Design review of a minibinder against a GAF domain-containing protein from Hypocreales

The starting design was a 67-residue minibinder that laid two helices, joined by a short loop, against a helical face of a GAF domain-containing protein from Hypocreales. All structures and outcomes here were computed, and none was measured.

Target sequence: MADSHLNLIIDVAKETNSNSPAADIWRALDTAVSTIFPNQLFTISVYDQATGTTCRLYTTRNDVQPLSARKKVTQSAWSNQVLQDGKQFYGQSIEEIKKSFSEWEFLSTIGCESVLNTPVRNNATGAIVGTLNILGEPHAFDESPVKLAVVLGQLVSGAIEACREDILSMPFEGKMETV

Starting design: MKRRRDDDDDDDDDDDDKKEEKKETKDDLKIVFRLLESTNNNSDFREVVIEMIKELKKELKELLKKE

A model of the two together, with the target as the first chain:
């Protein structure tokens, strides 16, 4: 592990241990993610199993991937892998993104032609509560230390759950996509 | 991020910096050990946390050798 990566992970842990406001936790997390996984777009989604929906609670590009945007979860190969089996997904190029994401064409226009999705679990129960979503240029994460995204997710799982009710109550007027 | 060793000859500030580095590394170890002690059952999480502990122990060992 690179020494700079270690310090970045510890900084996230310090924010969560301090009961910092969510904005400070996301700032530390985004600094770690952008350094370890240089990217075009980083988002965090909460997964609400009761309603079968995901909802975006953090975005680095609110102008094109806004907060509170929702997707209905279906029995797709992606949702089975990420939201049911709790396994990371790495789509290396636009060809992989086409297979899993109906919005692939728009994602390409904003420089997002690869994706690393990391499920986040409740630390006590193991239930999947959300995802970290890192999108970049083609093949951006081929050499990336993808297990560090798992660690970062687990550090912030409590913060994701704490935001769930508020973000799900936030109005969203756009079309609900599926996943 | 690892702090670079300084080979400057006017080193009083270097000694204070190294004491601060040792304290920081020990404090970081306490944080990371707490992560390992959590009820987290995720094997990938635990694997990375154990690696973090190994790196911090190595860093502390190097700092103690320079005393």

On the binder's first helix, V32 and D28 rested on target I10, I31 on target K14 and L35 on target L155, with D28 also forming a salt bridge to K14. On the second helix, D44, F45 and V48 covered the target helix running from K147 to Q154, and E47 paired with target K147. Farther along, binder M52 met target M1, L6 and I9, binder L56 met L6, and binder E55 sat near the like charge of target D3. Each design was made from, and compared with, the parent sequence, meaning the best one so far. All substitutions were in the binder.

The first design carried N42->F in the loop between the helices, and computed binding went down. The asparagine had only grazed target V150 and Q154. With phenylalanine the binder could not be placed reliably, leaving no contacts to interpret, and the substitution was dropped.

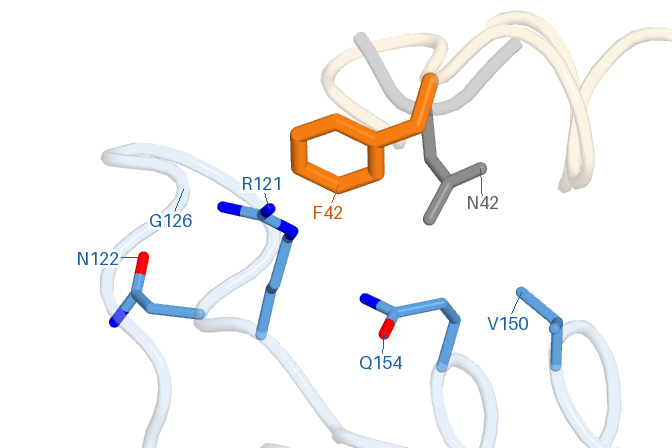
N42->F near target R121, N122, G126, V150 and Q154, with the old side chain in gray, the new one in orange and target residues in blue. Only one of the repeated predictions is pictured each time, with dashes for its possible hydrogen bonds; only those that persist from model to model count as bonds in the text.

With T39->N, at the end of the first helix, the modelled interface improved. Threonine had just brushed target N123 and A124, whereas asparagine hydrogen-bonded to target N123 and Q154. Its amide, both a donor and an acceptor, probably suited these polar neighbors. This became the parent sequence.

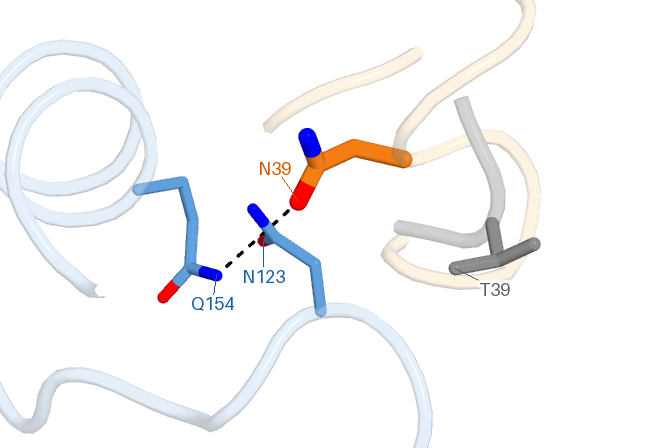
T39->N with target N123 and Q154, the old binder superimposed on the new pose.

Combining K30->A, I31->L and N42->F gave a predicted loss. Position 30 made no lasting contact in either form. L31 left target K14 for A13 and N17, F42 lay against target R121, V150 and Q154, and binder N40 reached target N123. Meanwhile binder V32 and L35 lost their contacts with target I10 and A13. No single substitution could be blamed, and none was kept.

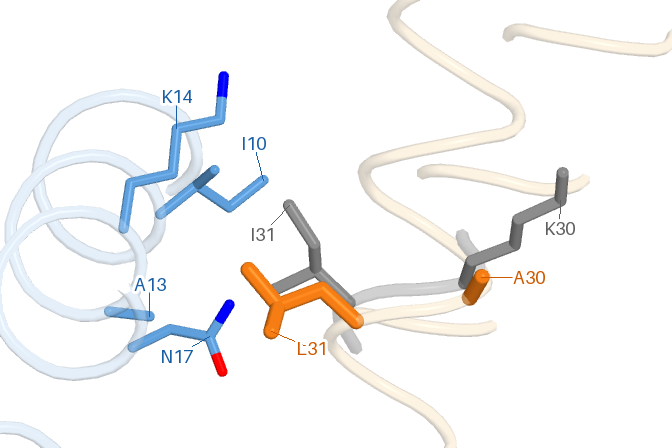
I31->L and K30->A with target I10, A13, K14 and N17.

The next design had S38->P, V49->A and K58->H, and its modelled interface deteriorated. Position 38 only skimmed target N123 before and after, and the two second-helix positions stayed off the target, yet the binder adopted a different pose. Proline may have disturbed the first helix, although the design did not isolate that effect. All three were discarded.

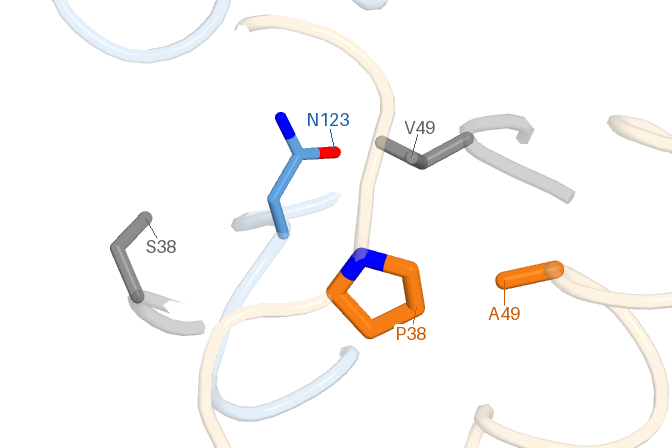
S38->P and V49->A with target N123, the old binder overlaid on the new pose.

N42->F alone, now on the parent sequence containing N39, sent computed binding sharply down. The asparagine's faint contact with target V150 and Q154 again gave way to an unreliable placement, so the parent sequence stood.

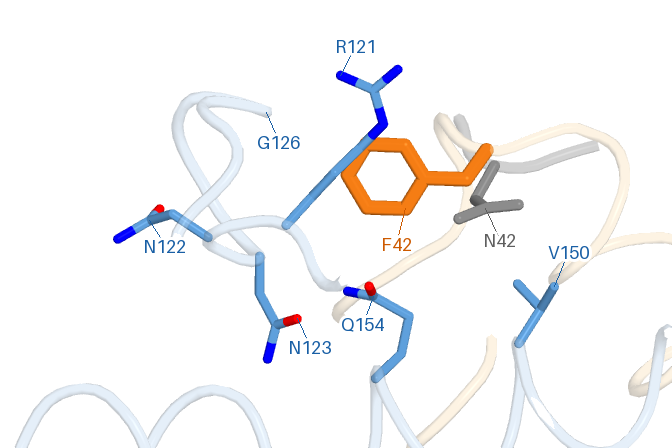
N42->F with target R121, N122, N123, G126, V150 and Q154.

D28->A, in the first helix, brought a predicted loss and was not retained. Alanine still touched target I10 but could not form the salt bridge to target K14, which was the likeliest cost. Binder V32, L35 and V48 also lost contact with target I10, A13 and L148, respectively.

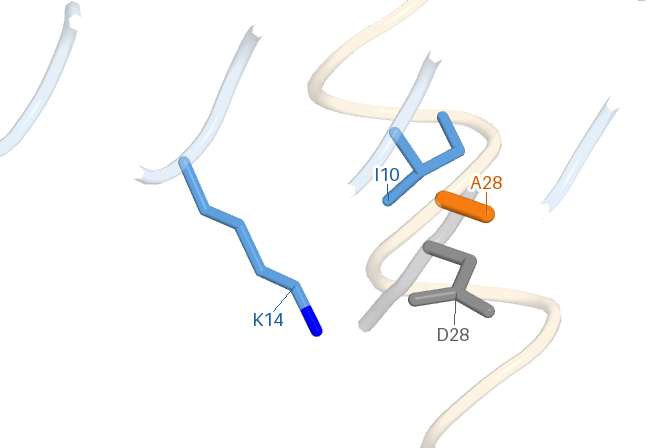
D28->A with target I10 and K14.

After E47->K in the second helix, computed binding fell. Glutamate had paired with target K147, while lysine found no steady partner. Replacing an attraction with a like charge plausibly explained the result, and E47 stayed.

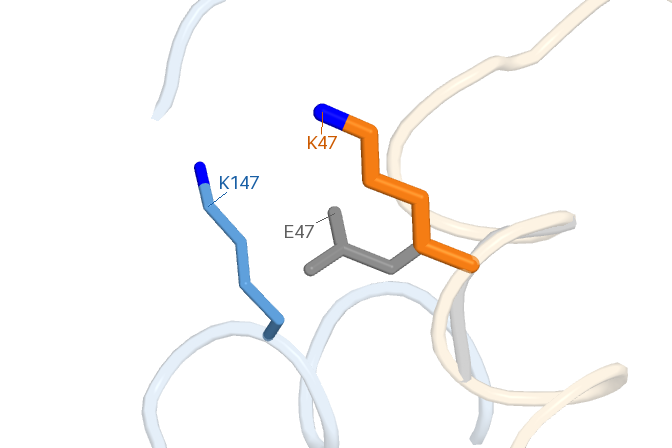
E47->K with target K147.

F45->V, early in the second helix, produced a predicted gain. Phenylalanine had lain against target V151, Q154 and L155, and valine kept V151 and Q154. Binder V32 and L35 also came away from target I10 and A13, so added contact did not explain the gain. The smaller side chain may have let the helix seat more comfortably. V45 joined N39 in the parent sequence.

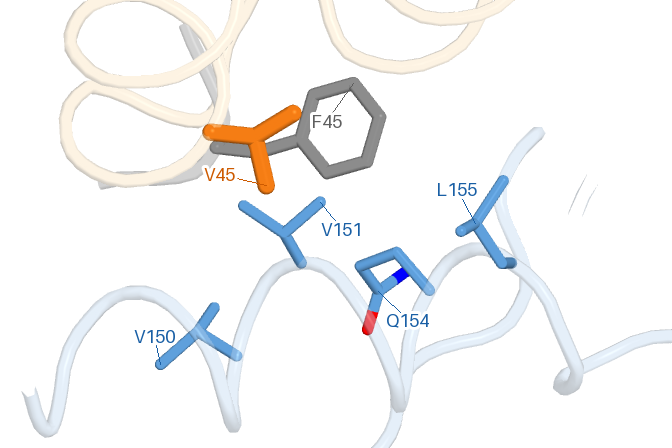
F45->V with target V150, V151, Q154 and L155.

On this new parent sequence, N42->F caused a large predicted loss. The side chain moved from the fringe of target V150 and Q154 onto the target loop from N122 to G126, and the pose shifted. Binder D28 and L29 gained contacts on the target's N-terminal helix, but I31 left target K14 and D44 lost its salt bridge to target K147. The new contacts apparently did not make up for the displacement, and N42 remained.

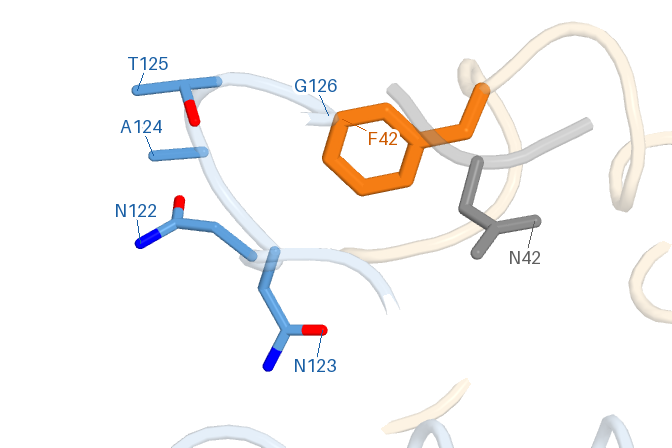
N42->F with target N122, N123, A124, T125 and G126, the old binder superimposed on the new pose.

When N39->Q, E51->F and E55->F were made together, the modelled interface deteriorated. Q39 kept the contact with target Q154 and hydrogen-bonded to target N123. In the parent sequence both second-helix glutamates had hydrogen-bonded to the backbone of target M1, which phenylalanine side chains cannot do. F51 still touched M1, and F55 lay on target D3 and L6, while binder M52 and L56 lost M1 and L6, respectively. These losses may have outweighed the relief of the like-charge pairing with D3. The set was dropped.

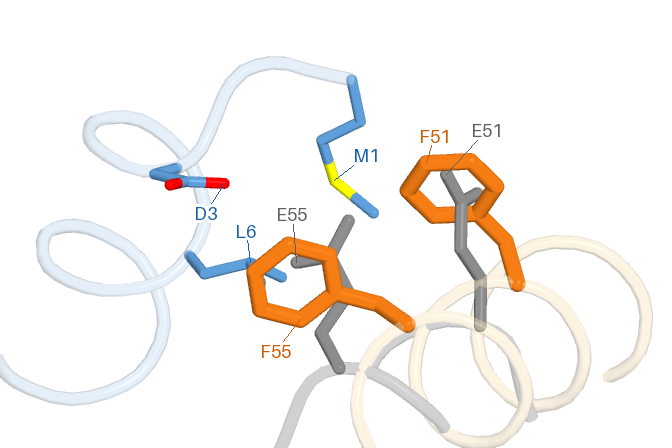
E55->F and E51->F with target M1, D3 and L6.

Lengthening the acid at the start of the second helix, D44->E, lowered computed binding. Aspartate had nestled against target K147 in a salt bridge, but glutamate only grazed K147 and V150. Binder E47 and V48 also lost their close fit against K147, and E51 its fit against target M1. The charge was unchanged, so side-chain length seemed to matter, and D44 was retained.

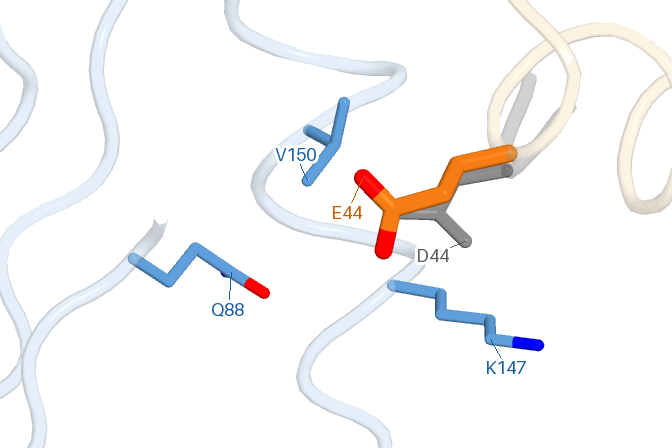
D44->E with target Q88, K147 and V150.

With N42->H, computed binding dropped steeply. Histidine settled against target R121 and G126, and the pose shifted. As with phenylalanine on the same parent sequence, binder I31 lost target K14 and D44 lost target K147. A ring introduced here on its own appeared to pull the binder out of position, and it was not carried forward.

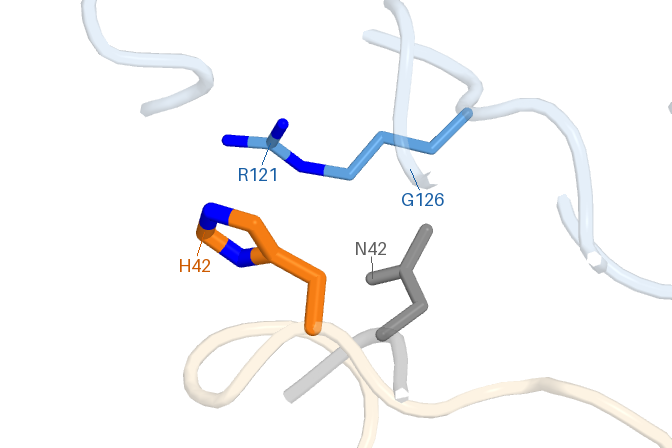
N42->H with target R121 and G126, the old binder overlaid on the new pose.

V45->I resulted in a predicted loss. Isoleucine added target V150 to the valine's contacts with V151 and Q154, and binder D28 and L29 gained contacts on the target's N-terminal helix. However, binder I31 lost target K14, N39 lost target Q154, and E51 lost its hydrogen bond to target M1. Together with the phenylalanine result, this suggested limited room at position 45, and valine stayed.

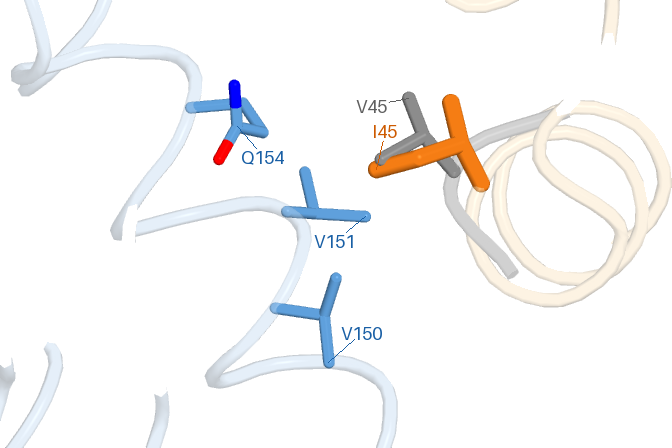
V45->I with target V150, V151 and Q154.

The design with E21->G, S38->Q and V48->I showed a marked deterioration of the modelled interface. Position 21 remained away from the target, Q38 brushed target N123 as serine had, and I48 touched the same target K147, L148 and V151 as valine. Binder E47 fitted less closely against K147, but the contacts did not account for so large an effect. Glycine may have weakened the first helix. None of the three was kept.

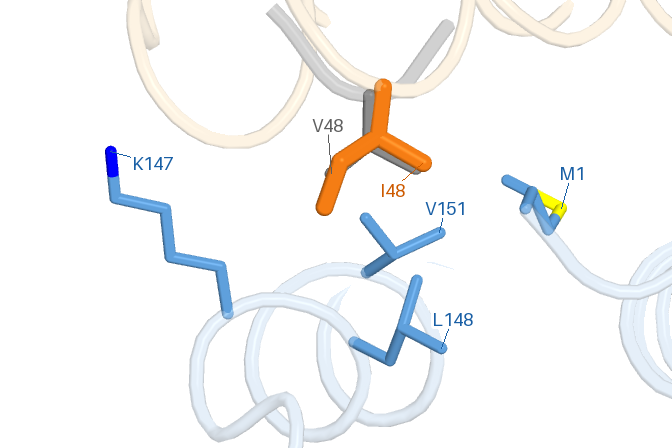
V48->I with target M1, K147, L148 and V151.

D28->Q, N42->M and V48->W together led to a large predicted loss, and the binder had no dependable placement. Glutamine removed the charge that had paired with target K14, methionine enlarged the loop residue, and tryptophan put a bulky ring where valine had fitted against target K147, L148 and V151. Any of these could have contributed, and the parent sequence was unchanged.

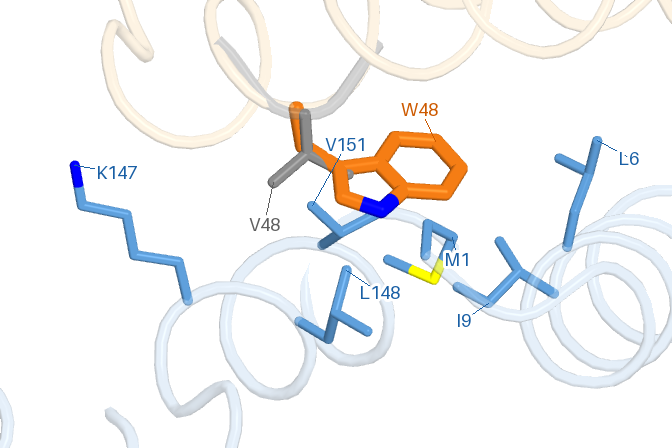
V48->W with target M1, L6, I9, K147, L148 and V151.

With L35->F, N41->K and N42->F, the modelled interface improved. In the first helix, F35 extended the leucine's contact with target L155 to V151 and Q154, the patch F45 had once covered. In the loop, K41 leaned on target A124 and hydrogen-bonded to its backbone, where asparagine had made no lasting contact, and F42 lay against target R121, N123 and G126. Binder D44 switched its salt bridge from target K147 to R121, R34 hydrogen-bonded to target N17, I31 gained target A13, and V45 released target V151. Since F42 alone had brought losses, the gain presumably depended on one or both accompanying substitutions, but their shares could not be separated. All three were kept.

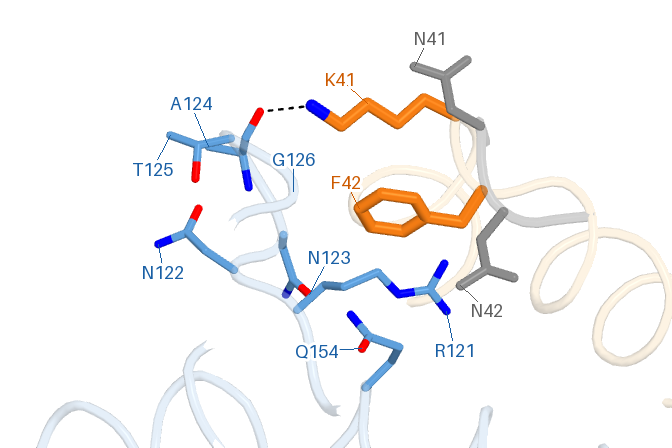
N42->F and N41->K with target R121, N122, N123, A124, T125, G126 and Q154.

That design was the best overall. It differed from the start by L35->F, T39->N, N41->K, N42->F and F45->V, had a confidently modelled interface, and was predicted to bind far better.

Final design: MKRRRDDDDDDDDDDDDKKEEKKETKDDLKIVFRFLESNNKFSDVREVVIEMIKELKKELKELLKKE

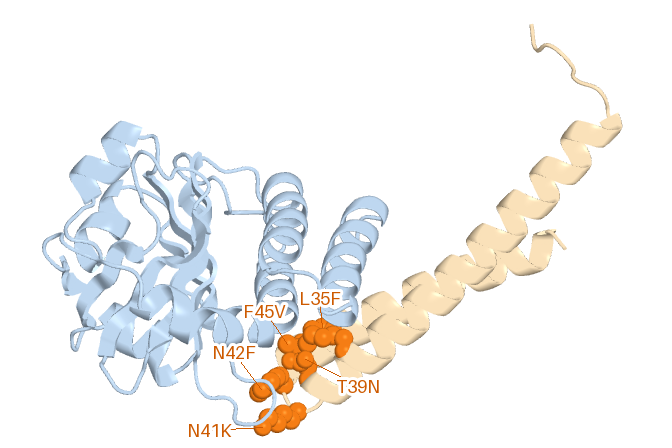
The whole final complex, with the target in pale blue, the binder in pale orange and side chains that differ from the start as orange spheres.

For this target, the predictions favored nonpolar coverage of two helices with well-placed acids alongside. Binder I31, M52 and L56 covered the target's N-terminal helix, though the last two were never varied, while F35, a compact V45 and V48 covered target V151, Q154 and L155 between them. Acids were favored at binder 28 for target K14 and at 47 for target K147, with aspartate preferred to glutamate at 44. Asparagine at 39 suited target Q154, and K41 and F42 engaged the target's R121 to G126 segment when introduced together with F35. The predictions argued against removing or reversing those acids, enlarging V45, or adding a ring at 42 by itself. More tentatively, because they were tried only in combinations, they disfavored larger residues at 48, aromatics at 51 and 55, and proline or glycine in the first helix.